# Minibinder interface with the lichenan-specific phosphotransferase IIB component

The starting design is a 90-residue helical minibinder that rests its second and third helices against the lichenan-specific phosphotransferase enzyme IIB component from Bacillota. Every structure and binding outcome here is computed, and none is measured.

Target sequence: MKIVLCCAGGFSTTMLMDSMKNTIKKSEKLKEKDFKFIAIPVDILESEVEGCDAVVVGPQIAHKLDYIKSIIDPHEIPYVVVDKETYGKMDGATVLKKVLIECKKADMKKIK

Starting design: STMSEINELERGIHELLPDNHPVVTKFFRFLRKDYREASKMSLRELEKQAQDFMDFMSLMLAGVPKKIAEREYNRLKRILDKMLEEKRAQ

On binder helix 2, Lys26, Phe27 and Phe30 surround target Phe11, while Pro22 and Val23 meet target Met15. On helix 3, Gln49 and Asp52 hydrogen-bond to the target's Gly10–Thr13 stretch, and Phe56, Leu59 and Met60 cover the patch around target Tyr87 and Gly88.

Each variant is made from, and compared with, the template, meaning the best design so far. Residues belong to the binder unless marked as the target's.

## Helix 3 and the aromatic cluster

The computed read on p.Asp55Ser + p.Leu59Asp is a probable loss in affinity. In the template, Asp55 only grazes target Ala8, whereas Leu59 lies against target Pro59, Lys84 and Tyr87. The variant has no reliable pose. Putting a carboxylate into that packing site may be costly, though the two changes are not separated.

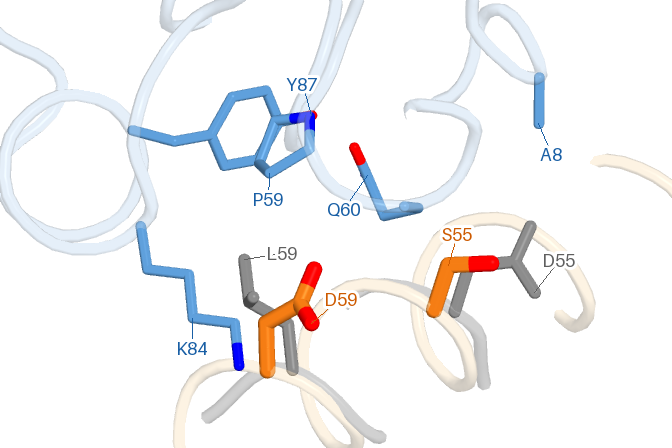
The p.Asp55Ser + p.Leu59Asp variant laid onto the template's pose near target Ala8, Pro59, Lys84 and Tyr87, with old side chains gray, new ones orange and target residues blue. Dashes in these pictures mark polar contacts in a single prediction; the description keeps to bonds found in a majority of the models.

With the template as the baseline, p.Phe56Asn lowers predicted affinity. The original ring contacts target Ser12 and Tyr87, and the variant cannot be placed with confidence. A small polar amide probably cannot replace that broad nonpolar surface.

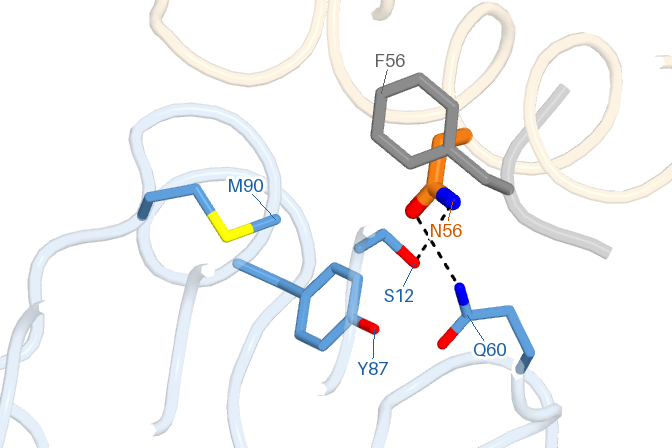
Close-up of p.Phe56Asn with target Ser12, Gln60, Tyr87 and Met90.

Modelling p.Lys48Ala suggests poorer binding. Lys48, on helix 3, only brushes target Ala8 and Gly9, yet shortening it leaves the pose uncertain. Such light contacts do not explain the loss.

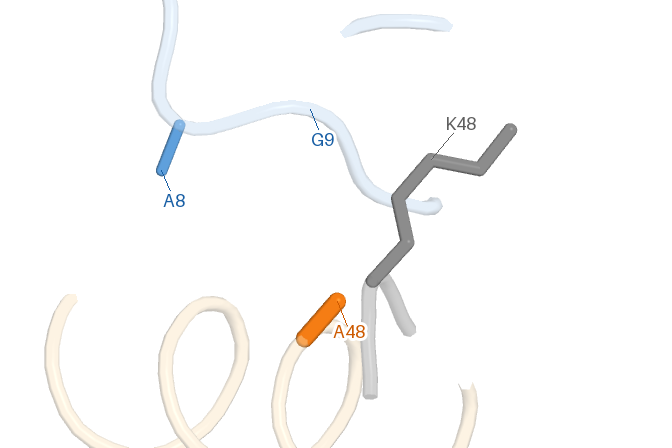
Close-up of p.Lys48Ala beside target Ala8 and Gly9.

The binder bearing p.Phe27Ile + p.Phe56Leu is predicted to underperform the template. It gives up one ring against target Phe11 and another against target Ser12 and Tyr87, and no dependable pose emerges. Both replacements are hydrophobic, so size or shape may matter at one or both sites.

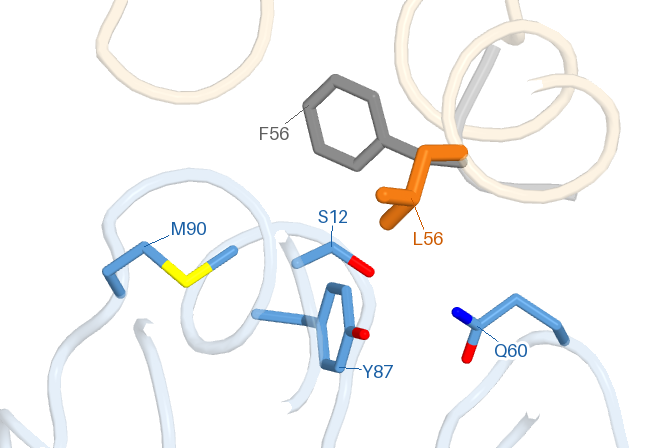
The p.Phe56Leu change, laid onto the template's pose, near target Ser12, Tyr87 and Met90.

For p.Phe27Val + p.Asp55Ala, the prediction is a likely drop in affinity. Valine has less reach than the ring that meets target Phe11, and alanine removes a carboxylate lying just within range of target Ala8. The variant's placement is unresolved, and neither change can be blamed alone.

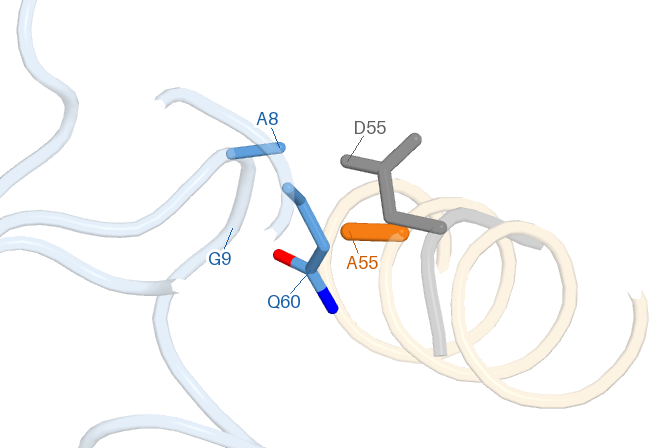
Close-up of p.Asp55Ala with target Ala8, Gly9 and Gln60.

Relative to the template, p.Phe30Leu reduces computed affinity. Phe30 meets target Phe11, while the leucine variant yields no trustworthy arrangement. Contact between the two aromatic rings plausibly helps seat helix 2.

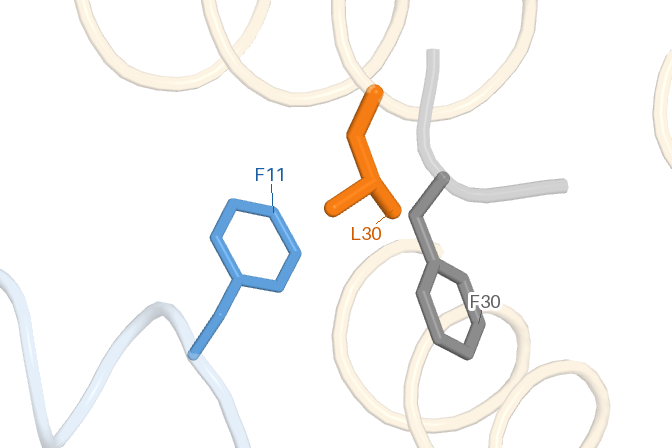
Close-up of p.Phe30Leu beside target Phe11.

## Around the target's glycine loop and Phe11

Predictions for p.Lys48Met suggest essentially unchanged binding. Methionine rests against target Gly9, where lysine only skims target Ala8 and Gly9. Given the alanine result, a long side chain may count for more here than a positive charge. The template keeps Lys48.

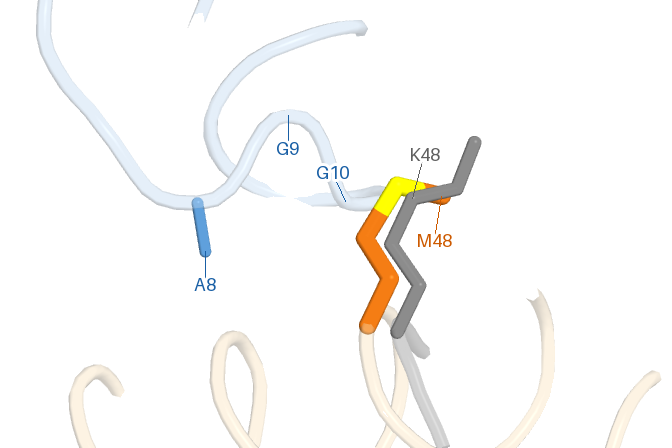
Close-up of p.Lys48Met with target Ala8, Gly9 and Gly10.

The binder carrying p.Asp52Ser falls below the template in the predictions. Asp52 hydrogen-bonds to the backbone of target Gly10, Phe11 and Ser12 and to the side chains of target Ser12 and Thr13. A carboxylate suits the start of a helix, where backbone NH groups lie exposed. Serine, which gives no credible pose, probably lacks both the reach and the charge.

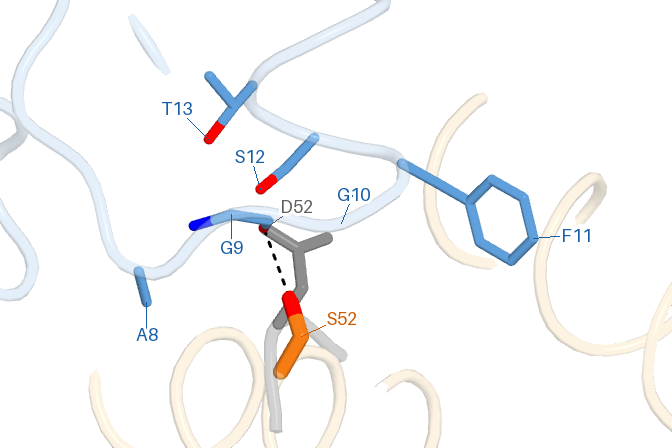
Close-up of p.Asp52Ser along the target stretch from Ala8 to Thr13.

The modelled verdict on p.Gln49Phe is probably weaker affinity. Gln49 touches target Gly10 and Phe11 and hydrogen-bonds to the latter's backbone. A phenyl ring cannot make that bond, which may be why the variant has no well-defined placement.

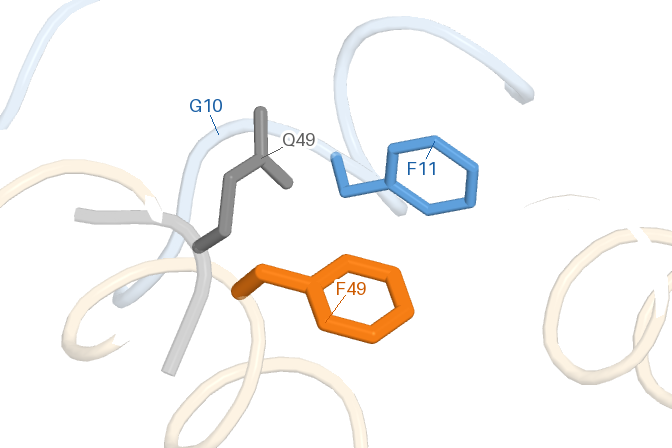
Close-up of p.Gln49Phe with target Gly10 and Phe11.

Against the template, p.Lys26Asp lowers expected affinity. Lysine lies along target Phe11 and Met15, nonpolar partners that suit its methylene chain. Aspartate shortens that chain and reverses the charge. Either could contribute, and the new pose is too uncertain to tell.

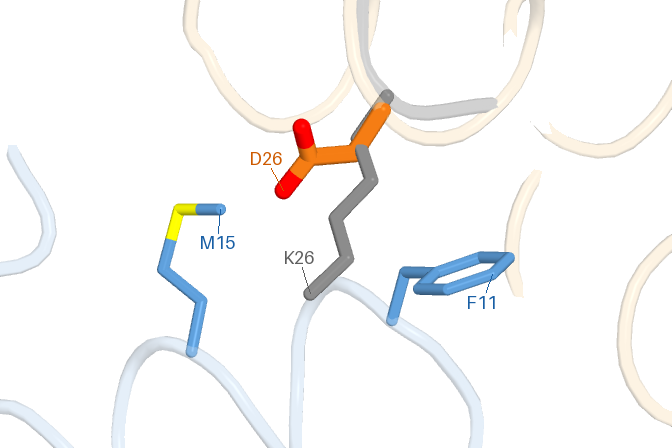
Close-up of p.Lys26Asp with target Phe11 and Met15.

Modelling p.Phe27Met suggests much better binding. Both side chains contact target Phe11, but the surroundings shift. Phe30 gains target Met15, Asp52 gains packing against target Phe11, and Asn20 takes over from His21 in hydrogen-bonding to the backbone of target Gly88. Pro22 leaves target Met15, and Val23 leaves target Ser12. Flexible methionine may let the helices settle more comfortably around the target's ring. This variant becomes the template.

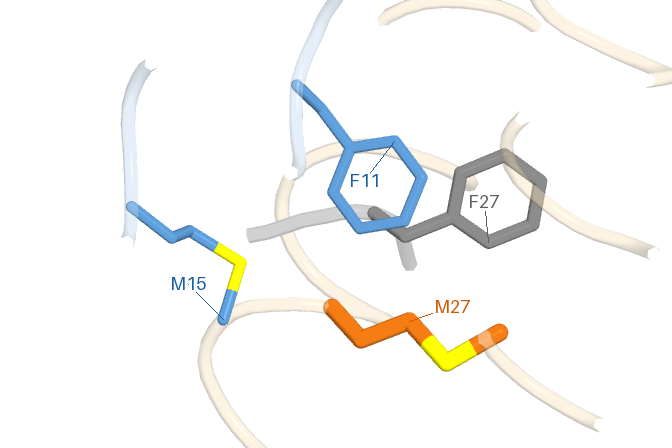
Close-up of p.Phe27Met near target Phe11 and Met15, with the old binder laid onto the new pose.

## The patch around target Gly88 and the polar centre

The binder bearing p.Met60Ile is predicted to outperform the template. Either residue on this part of helix 3 meets target Gly88, while neighbouring Leu59 loses contact with target Pro59 and Gln60. A stiffer, branched side chain may fit the site better, but the contacts do not account for the gain. The change is carried forward.

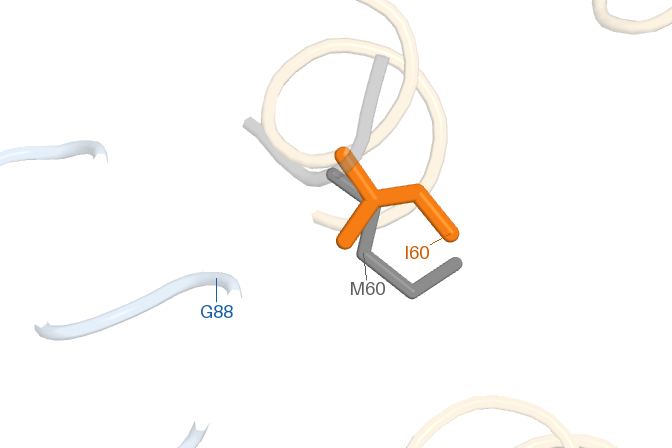
Close-up of p.Met60Ile beside target Gly88.

The computed read on p.Val23Asp + p.Asp52Asn is a large loss in affinity. The binder adopts a different pose. Residue 23 leaves target Lys89 and Met90 for target Ile101, forming a salt bridge with target Lys105 near the like charge of target Glu102. Residue 52 loses its hydrogen bonds to target Phe11 and Ser12 and only grazes target Lys104, Asp107, Met108 and Ile111. Charging a nonpolar contact, neutralising the carboxylate, or both could undermine the original site.

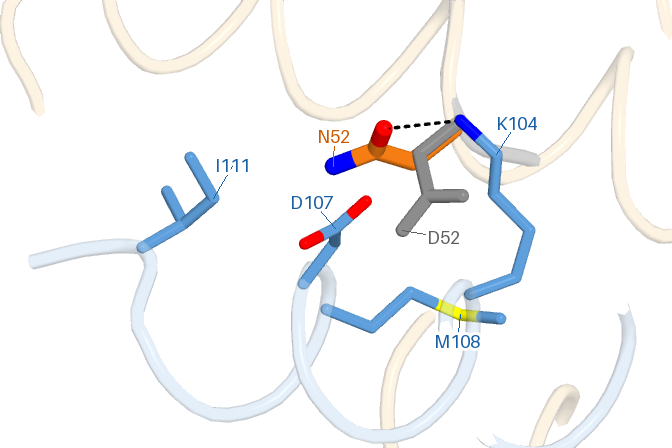
Close-up of p.Asp52Asn near target Lys104, Asp107, Met108 and Ile111, with the old binder laid onto the new pose.

With the template as the baseline, p.Asn20Gln + p.Leu59Ile raises predicted affinity. Loop residue 20 trades its hydrogen bond to the backbone of target Gly88 for packing against target Lys89. Residue 59 keeps target Lys84 and exchanges target Tyr87 for Gln60. Asp52 also gains target Ala8, while Val23 loses target Lys89. The edge of the interface may fit better, though neither change can be credited alone. Both enter the template.

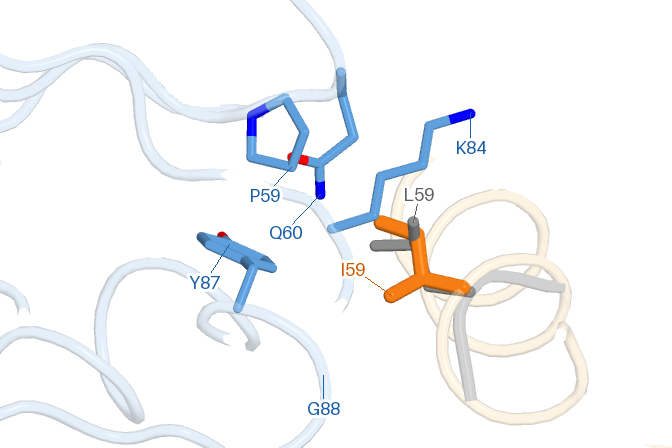
Close-up of p.Leu59Ile with target Pro59, Gln60, Lys84 and Tyr87.

## The hydrophobic core and its neighbours

Modelling p.Phe56Leu alone points to poorer binding. In this template, Phe56 spans target Phe11, Ser12, Tyr87, Gly88 and Met90. Leucine no longer reaches target Ser12 or Gly88, and contacts elsewhere are both gained and lost, with Ile59 leaving target Gln60. As with asparagine, a smaller side chain seems to underfill this central site.

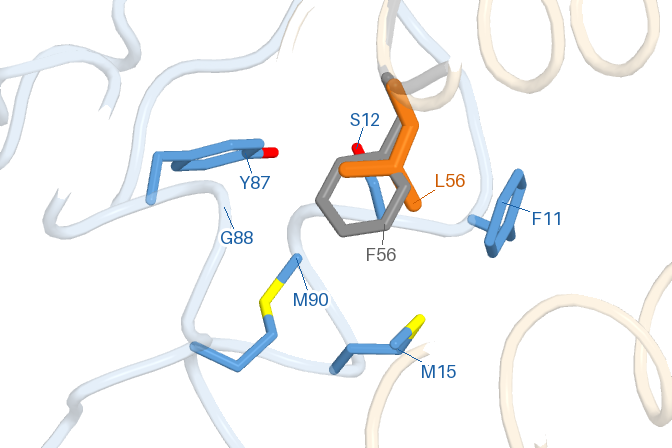
Close-up of p.Phe56Leu among target Phe11, Ser12, Tyr87, Gly88 and Met90.

The binder with p.Met27Trp + p.Phe30Tyr is predicted to fall far short of the template. Both positions still touch target Phe11, and residue 30 keeps target Met15 but loses target Thr14. Phe56 also parts from target Phe11, and Asp52 from target Ala8. The combined bulk may crowd the pocket and displace its other walls.

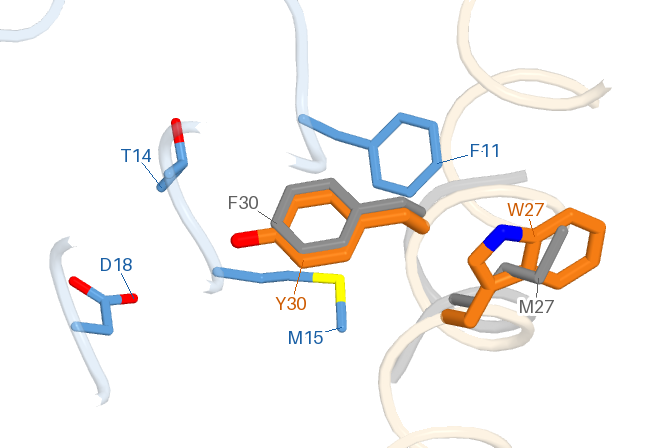
Close-up of p.Met27Trp + p.Phe30Tyr with target Phe11, Thr14, Met15 and Asp18.

For p.Val23Tyr, the prediction is a steep drop in affinity. Tyrosine keeps valine's contact with target Met90 and adds target Lys89. Lys26 gains a salt bridge to target Asp18, and Phe56 reaches target Met15. Asp52 gains a hydrogen bond to the backbone of target Gly10 but loses packing against target Ala8 and Gly10. These contacts do not readily explain so large a loss, although the ring may be too big for the site.

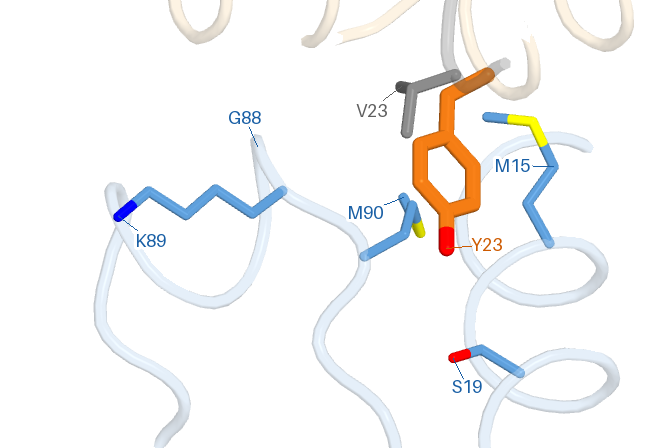
Close-up of p.Val23Tyr with target Met15, Ser19, Lys89 and Met90.

Compared with the template, p.Asp52Glu sharply lowers computed affinity. Aspartate hydrogen-bonds to the backbone of target Phe11 and Ser12 and to the side chains of target Ser12 and Gln60. Glutamate retains only packing against target Phe11. Gln49 also loses its hydrogen bond, and Asp55 leaves target Gln60. Since the charge is unchanged, the extra methylene probably pushes the polar network out of register.

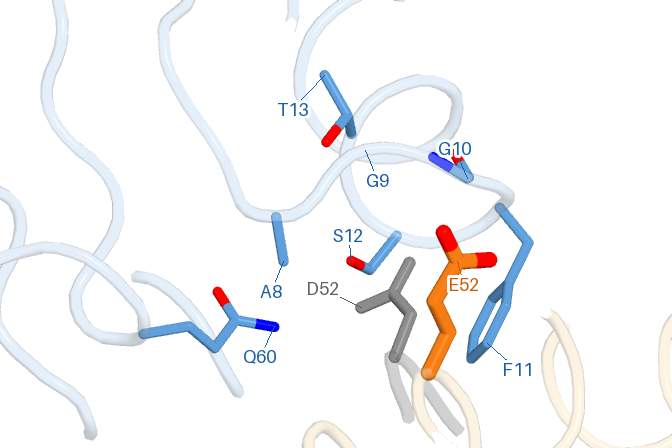
Close-up of p.Asp52Glu with target Ala8 through Thr13 and Gln60.

## The whole interface

The best design carries p.Asn20Gln + p.Phe27Met + p.Leu59Ile + p.Met60Ile. It is predicted to bind far better than the starting design, and its interface is modelled with confidence.

Final design: STMSEINELERGIHELLPDQHPVVTKMFRFLRKDYREASKMSLRELEKQAQDFMDFMSIILAGVPKKIAEREYNRLKRILDKMLEEKRAQ

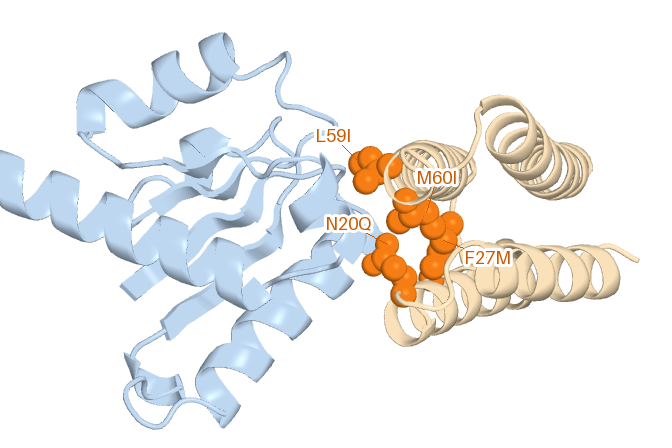
The final complex, with the target pale blue, the binder pale orange and side chains that differ from the start as orange spheres.

The predictions favor a binder that encloses target Phe11 and satisfies the backbone beside it. The enclosure uses flexible Met27 with the rings of Phe30, Phe53 and Phe56, the last also bridging to target Tyr87 and Met90. The polar anchor is a short carboxylate at position 52, supported by the amide of Gln49.

Around this centre, they favor compact Val23 against target Met90, long side chains at positions 26 and 48, and isoleucine at 60 against target Gly88. Gln20 and Ile59 are supported only as a pair.

They disfavor shortening or lengthening Asp52, removing the rings at 30 or 56, placing an aromatic at 23 or 49, and enlarging 27 and 30 together. Aspartate at packing positions also fares poorly, on its own at 26 and alongside other changes at 23 and 59.